Substitutions in a minibinder against an Asp23/Gls24 family protein

The target is an Asp23/Gls24 family envelope stress response protein from Marmoricola endophyticus.

Target sequence: MAFRVHGVKETGPSYCRHVEGEALRRAVDAAMVPMVASLGGAGVLDAHWLPDRAGEPVVWLRVRTEIQRVELQAQAWLLPQVQVLLTRLSVPYAVIARLRLEVTSVEAEDDLLNG

Starting binder: SSKEEIKGVLKIIREALELFVNSKRKEDPEAVKEFVADMIETVEIYAEQNPEFSEELAESFEQLLVEQTSEALENPEEDKISFKEEFEAFLESI

In silico complex, binder last:
């Protein structure tokens, strides 16, 4: 649906879409800090919001070793806990419901670069 | 926020609770305290932002969370703890 305005230079659907995109990005960027703090005990070093090619929501968690990555990826509680954190930080439910998690490691990244 | 979005959020919280009480984390008293506090805070923040989920309903849901957690911890030998019945009844009241 579009705003119908005559003679107005800066209005309409793209403006509304831009505002929504900025609000979402601010919310998810703000969520990455407490997410790392909350997940530090599980070995998480940092977290990034990096949607896939289709634009679907993906959170990437980075740990140090491949052993930690495998152990963390096996934890059934991980996704629900991330979803609760995002809910607390006002990320819209429609985004949270489609969320995927990916886990990577410094070790694997180093192997890729040096191998 | 529609009623369906509210129900979706409450289902996420229920799933987190079920996974917590079905894990070894429930054996750590500090983990239990932190988990319950996190769930309550999440409900309160969500209710502040979504007027259709009233403060009274939020308090009722928080009480349900505390009660179900306490019951689960009192019966640690049960095969798989599920809160679906109690939570679905709550969701129907919304």

All structures are computed rather than measured, and each design's ranking rests on its predicted interface.

1. T42Y/I45L ranks lower than the starting binder, which remains the reference. In its second helix, T42 rests against the target's V84, T87 and R88, and I45 also lies along R88. The variant cannot be placed reliably. Tyrosine may be too large for the threonine's space, although the two substitutions cannot be separated.

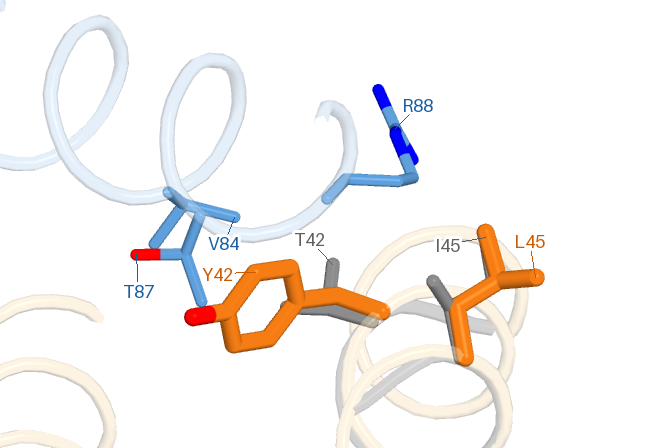
T42Y/I45L overlaid on the reference pose near target V84, T87 and R88, with old side chains gray, new ones orange and target residues blue. Dashes in these pictures mark polar contacts in a single prediction; the text goes by what most predictions agree on, which may be fewer bonds.

2. G8V ranks far lower. G8, in the binder's first helix, only grazes target Y93, and with valine no dependable binding mode emerges. Glycine's lack of a side chain probably leaves room that the target ring needs.

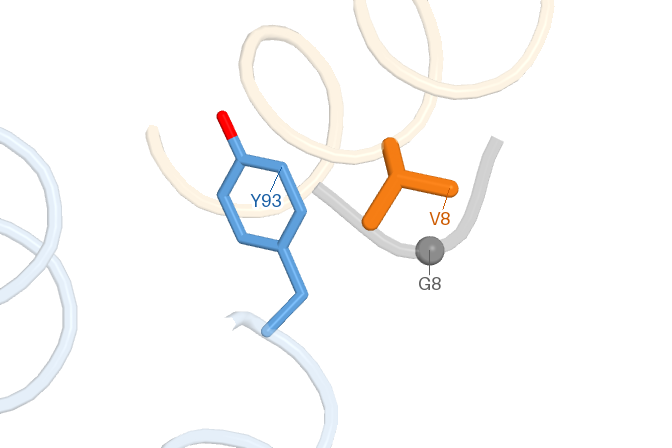
G8V beside target Y93.

3. With E41P/I45Y, the design ranks lower. Binder E41 forms a salt bridge with target R88, and I45 lies against the same arginine. The variant's placement is uncertain. Proline removes the charge and tends to distort a helix, while tyrosine adds bulk, so either could be responsible.

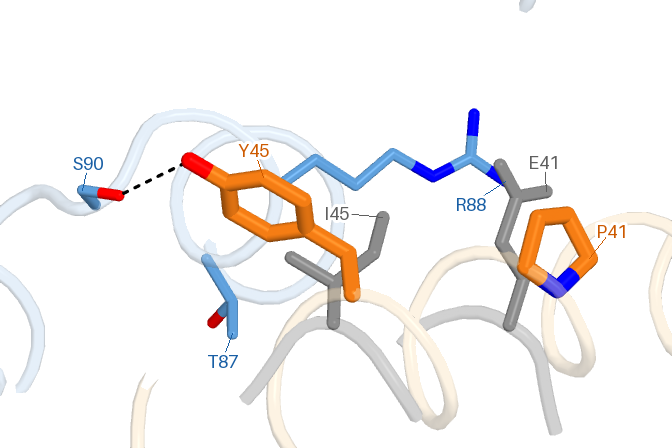
E41P/I45Y with target T87, R88 and S90.

4. I94L leaves the ranking essentially unchanged and is not retained. Neither side chain makes lasting contact with the target from the binder's C-terminus, which fits the neutral result.

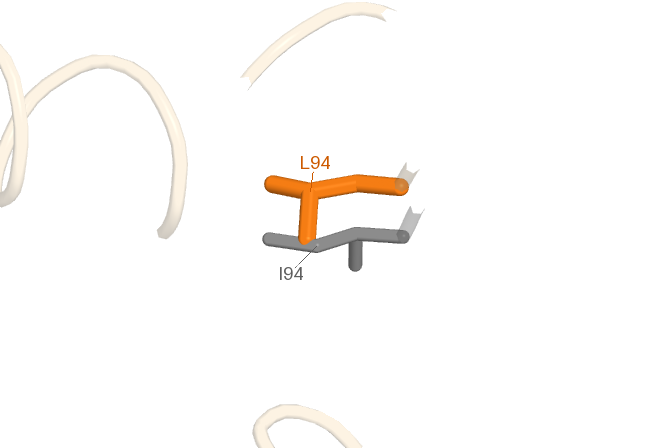
I94L, with no target residue close enough to draw.

5. E5F/A16L ranks far below the reference. In the binder's first helix, E5 lies against target Y93 and A16 against P80. Both substitutions add bulk where the surfaces already meet, and the complex is no longer predicted with confidence. Crowding is plausible at either site.

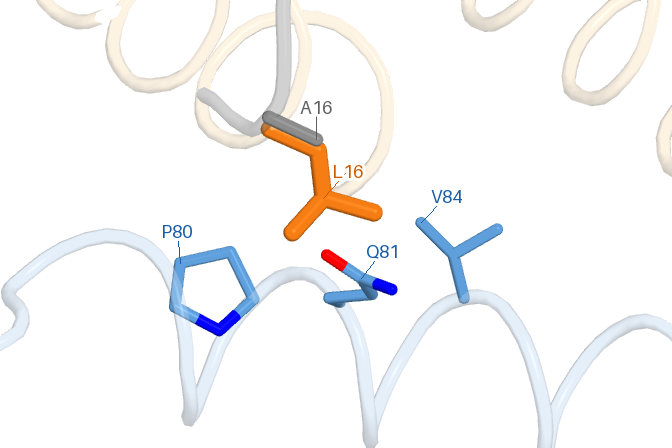
A16L overlaid on the reference pose near target P80, Q81 and V84.

6. L19I ranks higher and becomes the reference. Leucine touches the target's A76, W77 and P80, whereas isoleucine keeps A76 and W77 but leaves P80. In the binder's second helix, D38 trades its salt bridge with target R88 for a hydrogen bond from its own backbone, and T42 gains a hydrogen bond to R88 while losing T87. The benefit may come from this resettling, since position 19 itself gains no contact.

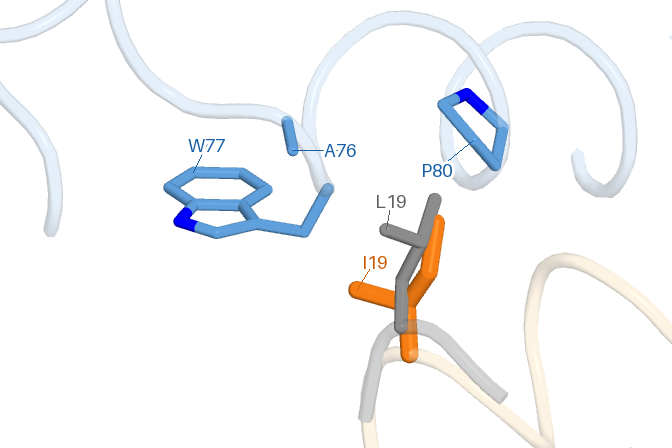
L19I with target A76, W77 and P80.

7. For I12V/I13V/N50D, the ranking is far lower. Binder I12 fits among the target's Q83, V84 and Y93, I13 just reaches V84, and N50 sits in a loop without stable target contact. No trustworthy pose results. Shortening both isoleucines could loosen the hydrophobic packing, but the added charge at position 50 cannot be ruled out.

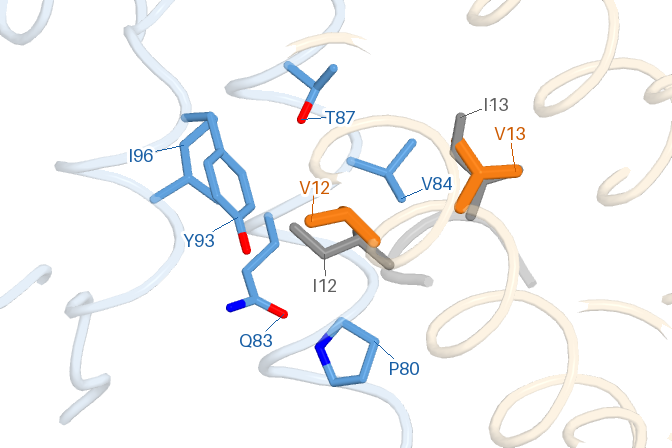
I12V and I13V with target P80, Q83, V84, T87, Y93 and I96.

8. E5D/F20Y/D38E ranks higher, and all three substitutions pass into the new reference. Binder D5 still rests on target Y93, Y20 skims Q81 as phenylalanine did, and E38 keeps the backbone hydrogen bond to R88. These conserved contacts do not explain the gain, and no single substitution can be credited.

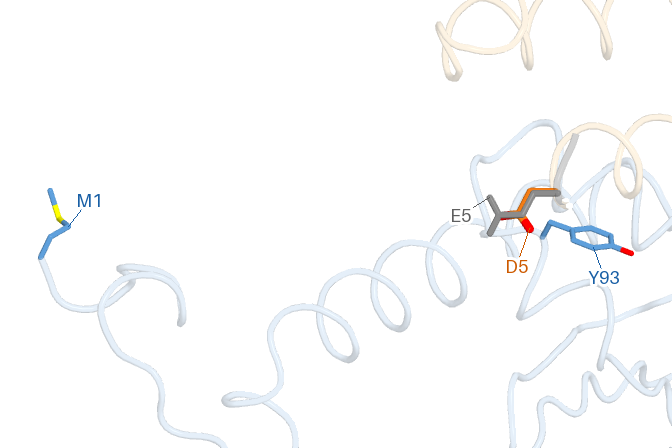
E5D with target M1 and Y93.

9. D5Y ranks far lower. Binder D5 lies against target Y93, and tyrosine in its place leaves the binding mode unresolved. Aromatic rings often pair well, but this result and the phenylalanine variant in round 5 suggest that a ring fits poorly here.

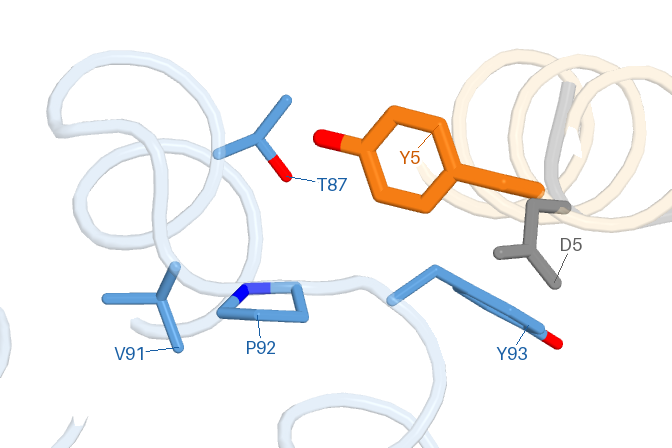
D5Y overlaid on the reference pose near target T87, V91, P92 and Y93.

10. E41P/Y46H places the design far lower in the ranking. Binder Y46 only brushes target T87, whereas H46 leans on it and hydrogen bonds to its backbone. P41, however, loses the R88 salt bridge, and the pose shifts. Binder I12 moves from target V84 to T87, binder Y20 and K24 reach W77, and binder V9 and I19 lose Y93 and W77, respectively. The new contacts apparently fail to offset these losses.

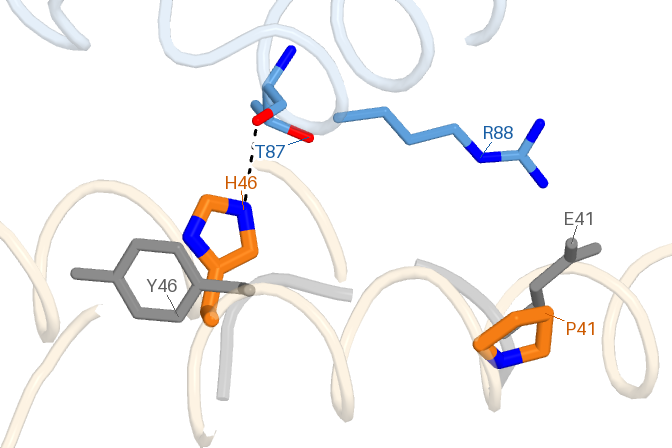
E41P/Y46H near target T87 and R88, with the reference binder overlaid on the new pose.

11. I19L ranks level with the reference, so isoleucine stays. In this background I19 contacts target W77, and leucine adds A76. The advantage seen in round 6 thus appears to depend on the surrounding sequence, with no general preference for isoleucine.

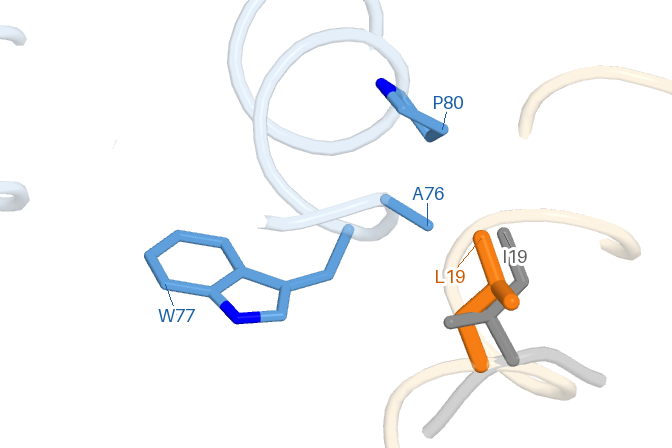
I19L with target A76, W77 and P80.

12. E41Q ranks lower. Glutamine is close to glutamate in size and still hydrogen bonds to target R88, but it cannot form the salt bridge. Because this substitution is made alone, it points to the negative charge as a contributor to predicted binding.

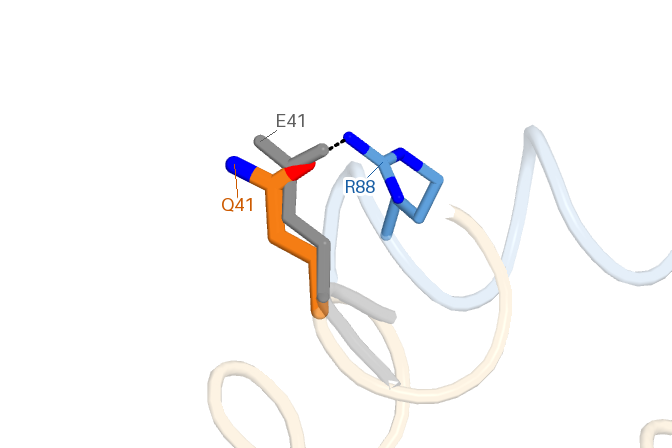
E41Q beside target R88.

13. With E15K/I19G, the design ranks far higher and replaces the reference. Binder K15 lies on target P80 as glutamate did, while G19 gives up isoleucine's packing against W77 and only skims A76 and W77. Binder Y20 now meets W77, S23 hydrogen bonds to target Q75, and I12 moves from target V84 to P80. Removing the side chain at position 19 may let the first helix settle closer, although the charge reversal at position 15 could also contribute.

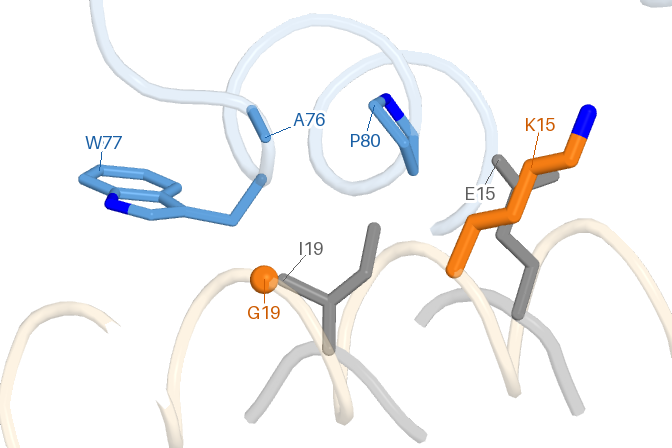
E15K/I19G with target A76, W77 and P80.

14. Y20F ranks below the reference. Removing the hydroxyl ends this residue's steady contact with target W77. The binder also loses the S23 hydrogen bond to Q75, the F35 contact with Q81 and the E38 backbone bond to R88, while its I12 and T42 regain V84 and T87, respectively. Tyrosine seems to help hold the wider arrangement, although no hydrogen bond from its hydroxyl is evident.

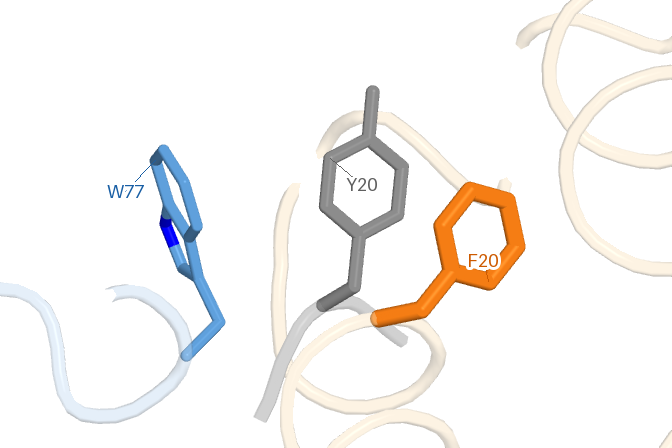
Y20F beside target W77.

15. I12V makes no appreciable difference to the ranking, and I12 is kept. Valine retains the target's P80 and Q83 but no longer reaches Y93, a contact that appears dispensable. This hints that I13V or N50D contributed to the drop in round 7, though the background has since changed.

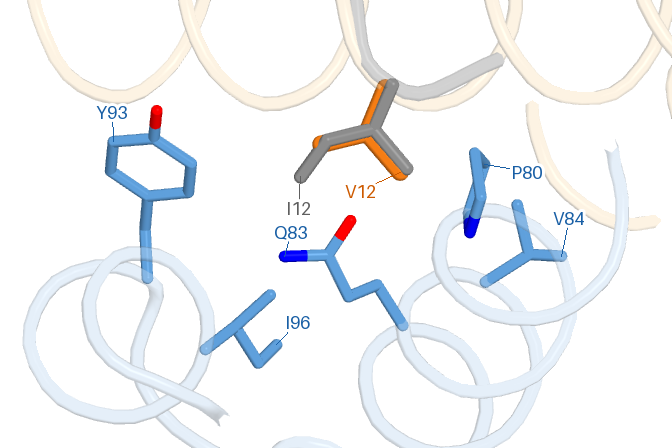
I12V with target P80, Q83, V84, Y93 and I96.

16. G19W/E41W ranks far lower. W19 presses against the target's A76 and W77, which glycine hardly meets, and W41 lies along R88 without a salt bridge. The binder's Y20 loses W77, S23 loses Q75, and I12 returns from P80 to V84, undoing the rearrangement of round 13. Bulk at position 19 probably obstructs that fit, and the lost charge may add to the cost.

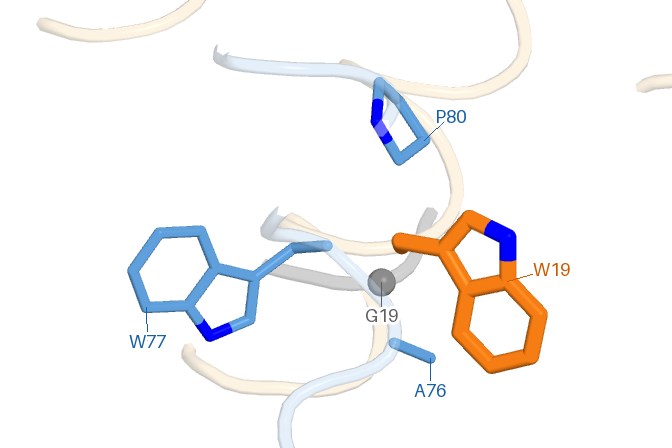
G19W with target A76, W77 and P80.

17. For D5G, the ranking falls far below the reference. Aspartate rests against target Y93, but glycine makes only marginal contact. The lost packing may matter, as may the loss of an acidic residue near the start of a helix, where it is generally stabilizing.

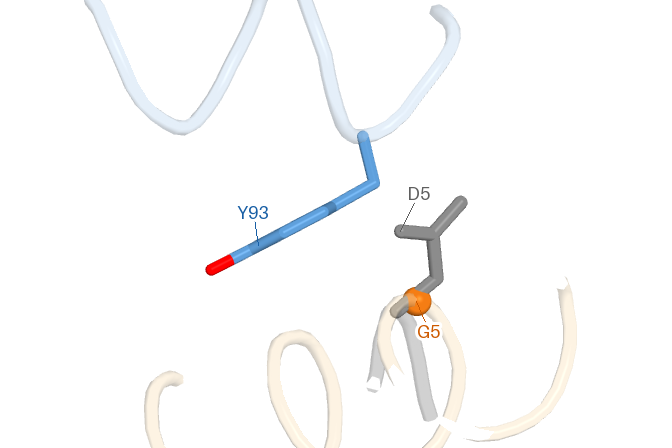
D5G beside target Y93.

18. A16V/S23G/I45V ranks far lower. In the reference, binder A16 sits against target P80, S23 hydrogen bonds to Q75, and I45 lies along R88. The variant has no reliable placement. It adds a branched side chain at a close contact, removes a hydroxyl and shortens a packing residue, and any of these could be the cause.

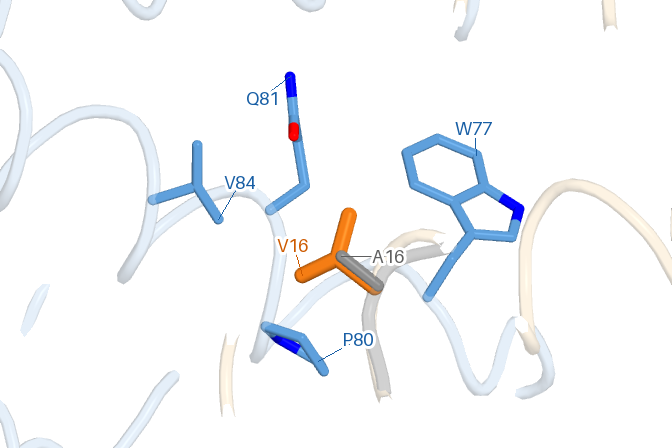
A16V overlaid on the reference pose near target W77, P80, Q81 and V84.

19. S23H/E38T/E41Q ranks lower. H23 gives up the hydrogen bond to target Q75 and rests on W77, which binder Y20 no longer contacts. T38 keeps the bond to target R88, as expected for one made by the backbone. Q41 reduces the R88 salt bridge to a hydrogen bond, and binder Q49 loses its bond to the R88 backbone. E41Q alone lowers the ranking in round 12, so the effects of the other two substitutions remain uncertain.

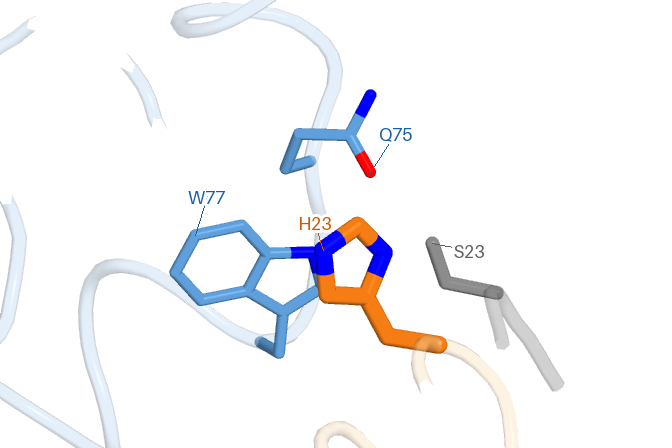
S23H with target Q75 and W77.

The best design overall is the reference established in round 13, which carries E5D/E15K/L19G/F20Y/D38E relative to the start. It ranks far higher than the starting binder, and its interface is predicted with confidence.

Final binder: SSKEDIKGVLKIIRKALEGYVNSKRKEDPEAVKEFVAEMIETVEIYAEQNPEFSEELAESFEQLLVEQTSEALENPEEDKISFKEEFEAFLESI

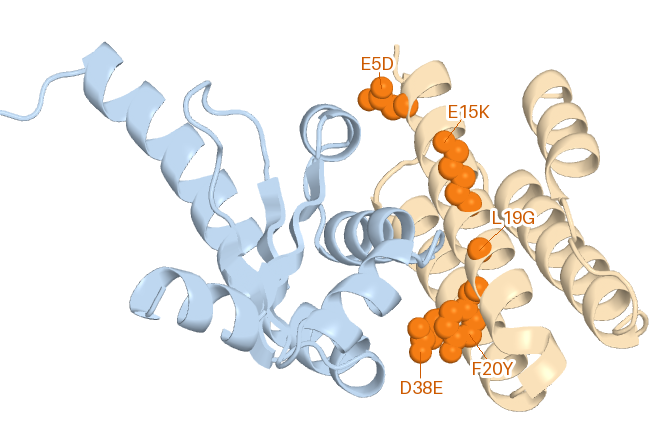
The final complex, with the target pale blue, the binder pale orange and side chains that differ from the start as orange spheres.

The predictions favor a binder whose second helix surrounds target R88. An acidic residue at position 41 has direct support, since even glutamine ranks lower. Binder T42 and I45 lie along the arginine, with hydrogen bonds from T42, the E38 backbone and Q49, which also bonds to target S90. Binder F35, M39 and Y46 cover the target's Q81, V84 and T87, respectively, although their individual contributions are untested.

Along the first helix, the predictions favor side chains that leave room for the target's rings. Near target Y93, that means glycine at binder position 8 and a modest acidic residue at position 5, alongside V9. Position 12 accepts isoleucine or valine against target P80 and Q83. Around the target's P80, W77 and Q75, the favored binder combination is K15, A16, G19, Y20 and S23, with the tyrosine supported by a single substitution and K15 and G19 only as a pair.

The predictions disfavor aromatic residues or glycine at binder position 5, valine at position 8, and loss of the charge at position 41. Larger side chains at positions 16 and 42, tryptophan at position 19 and proline in the second helix also appear unfavorable, though each is tested only together with other substitutions.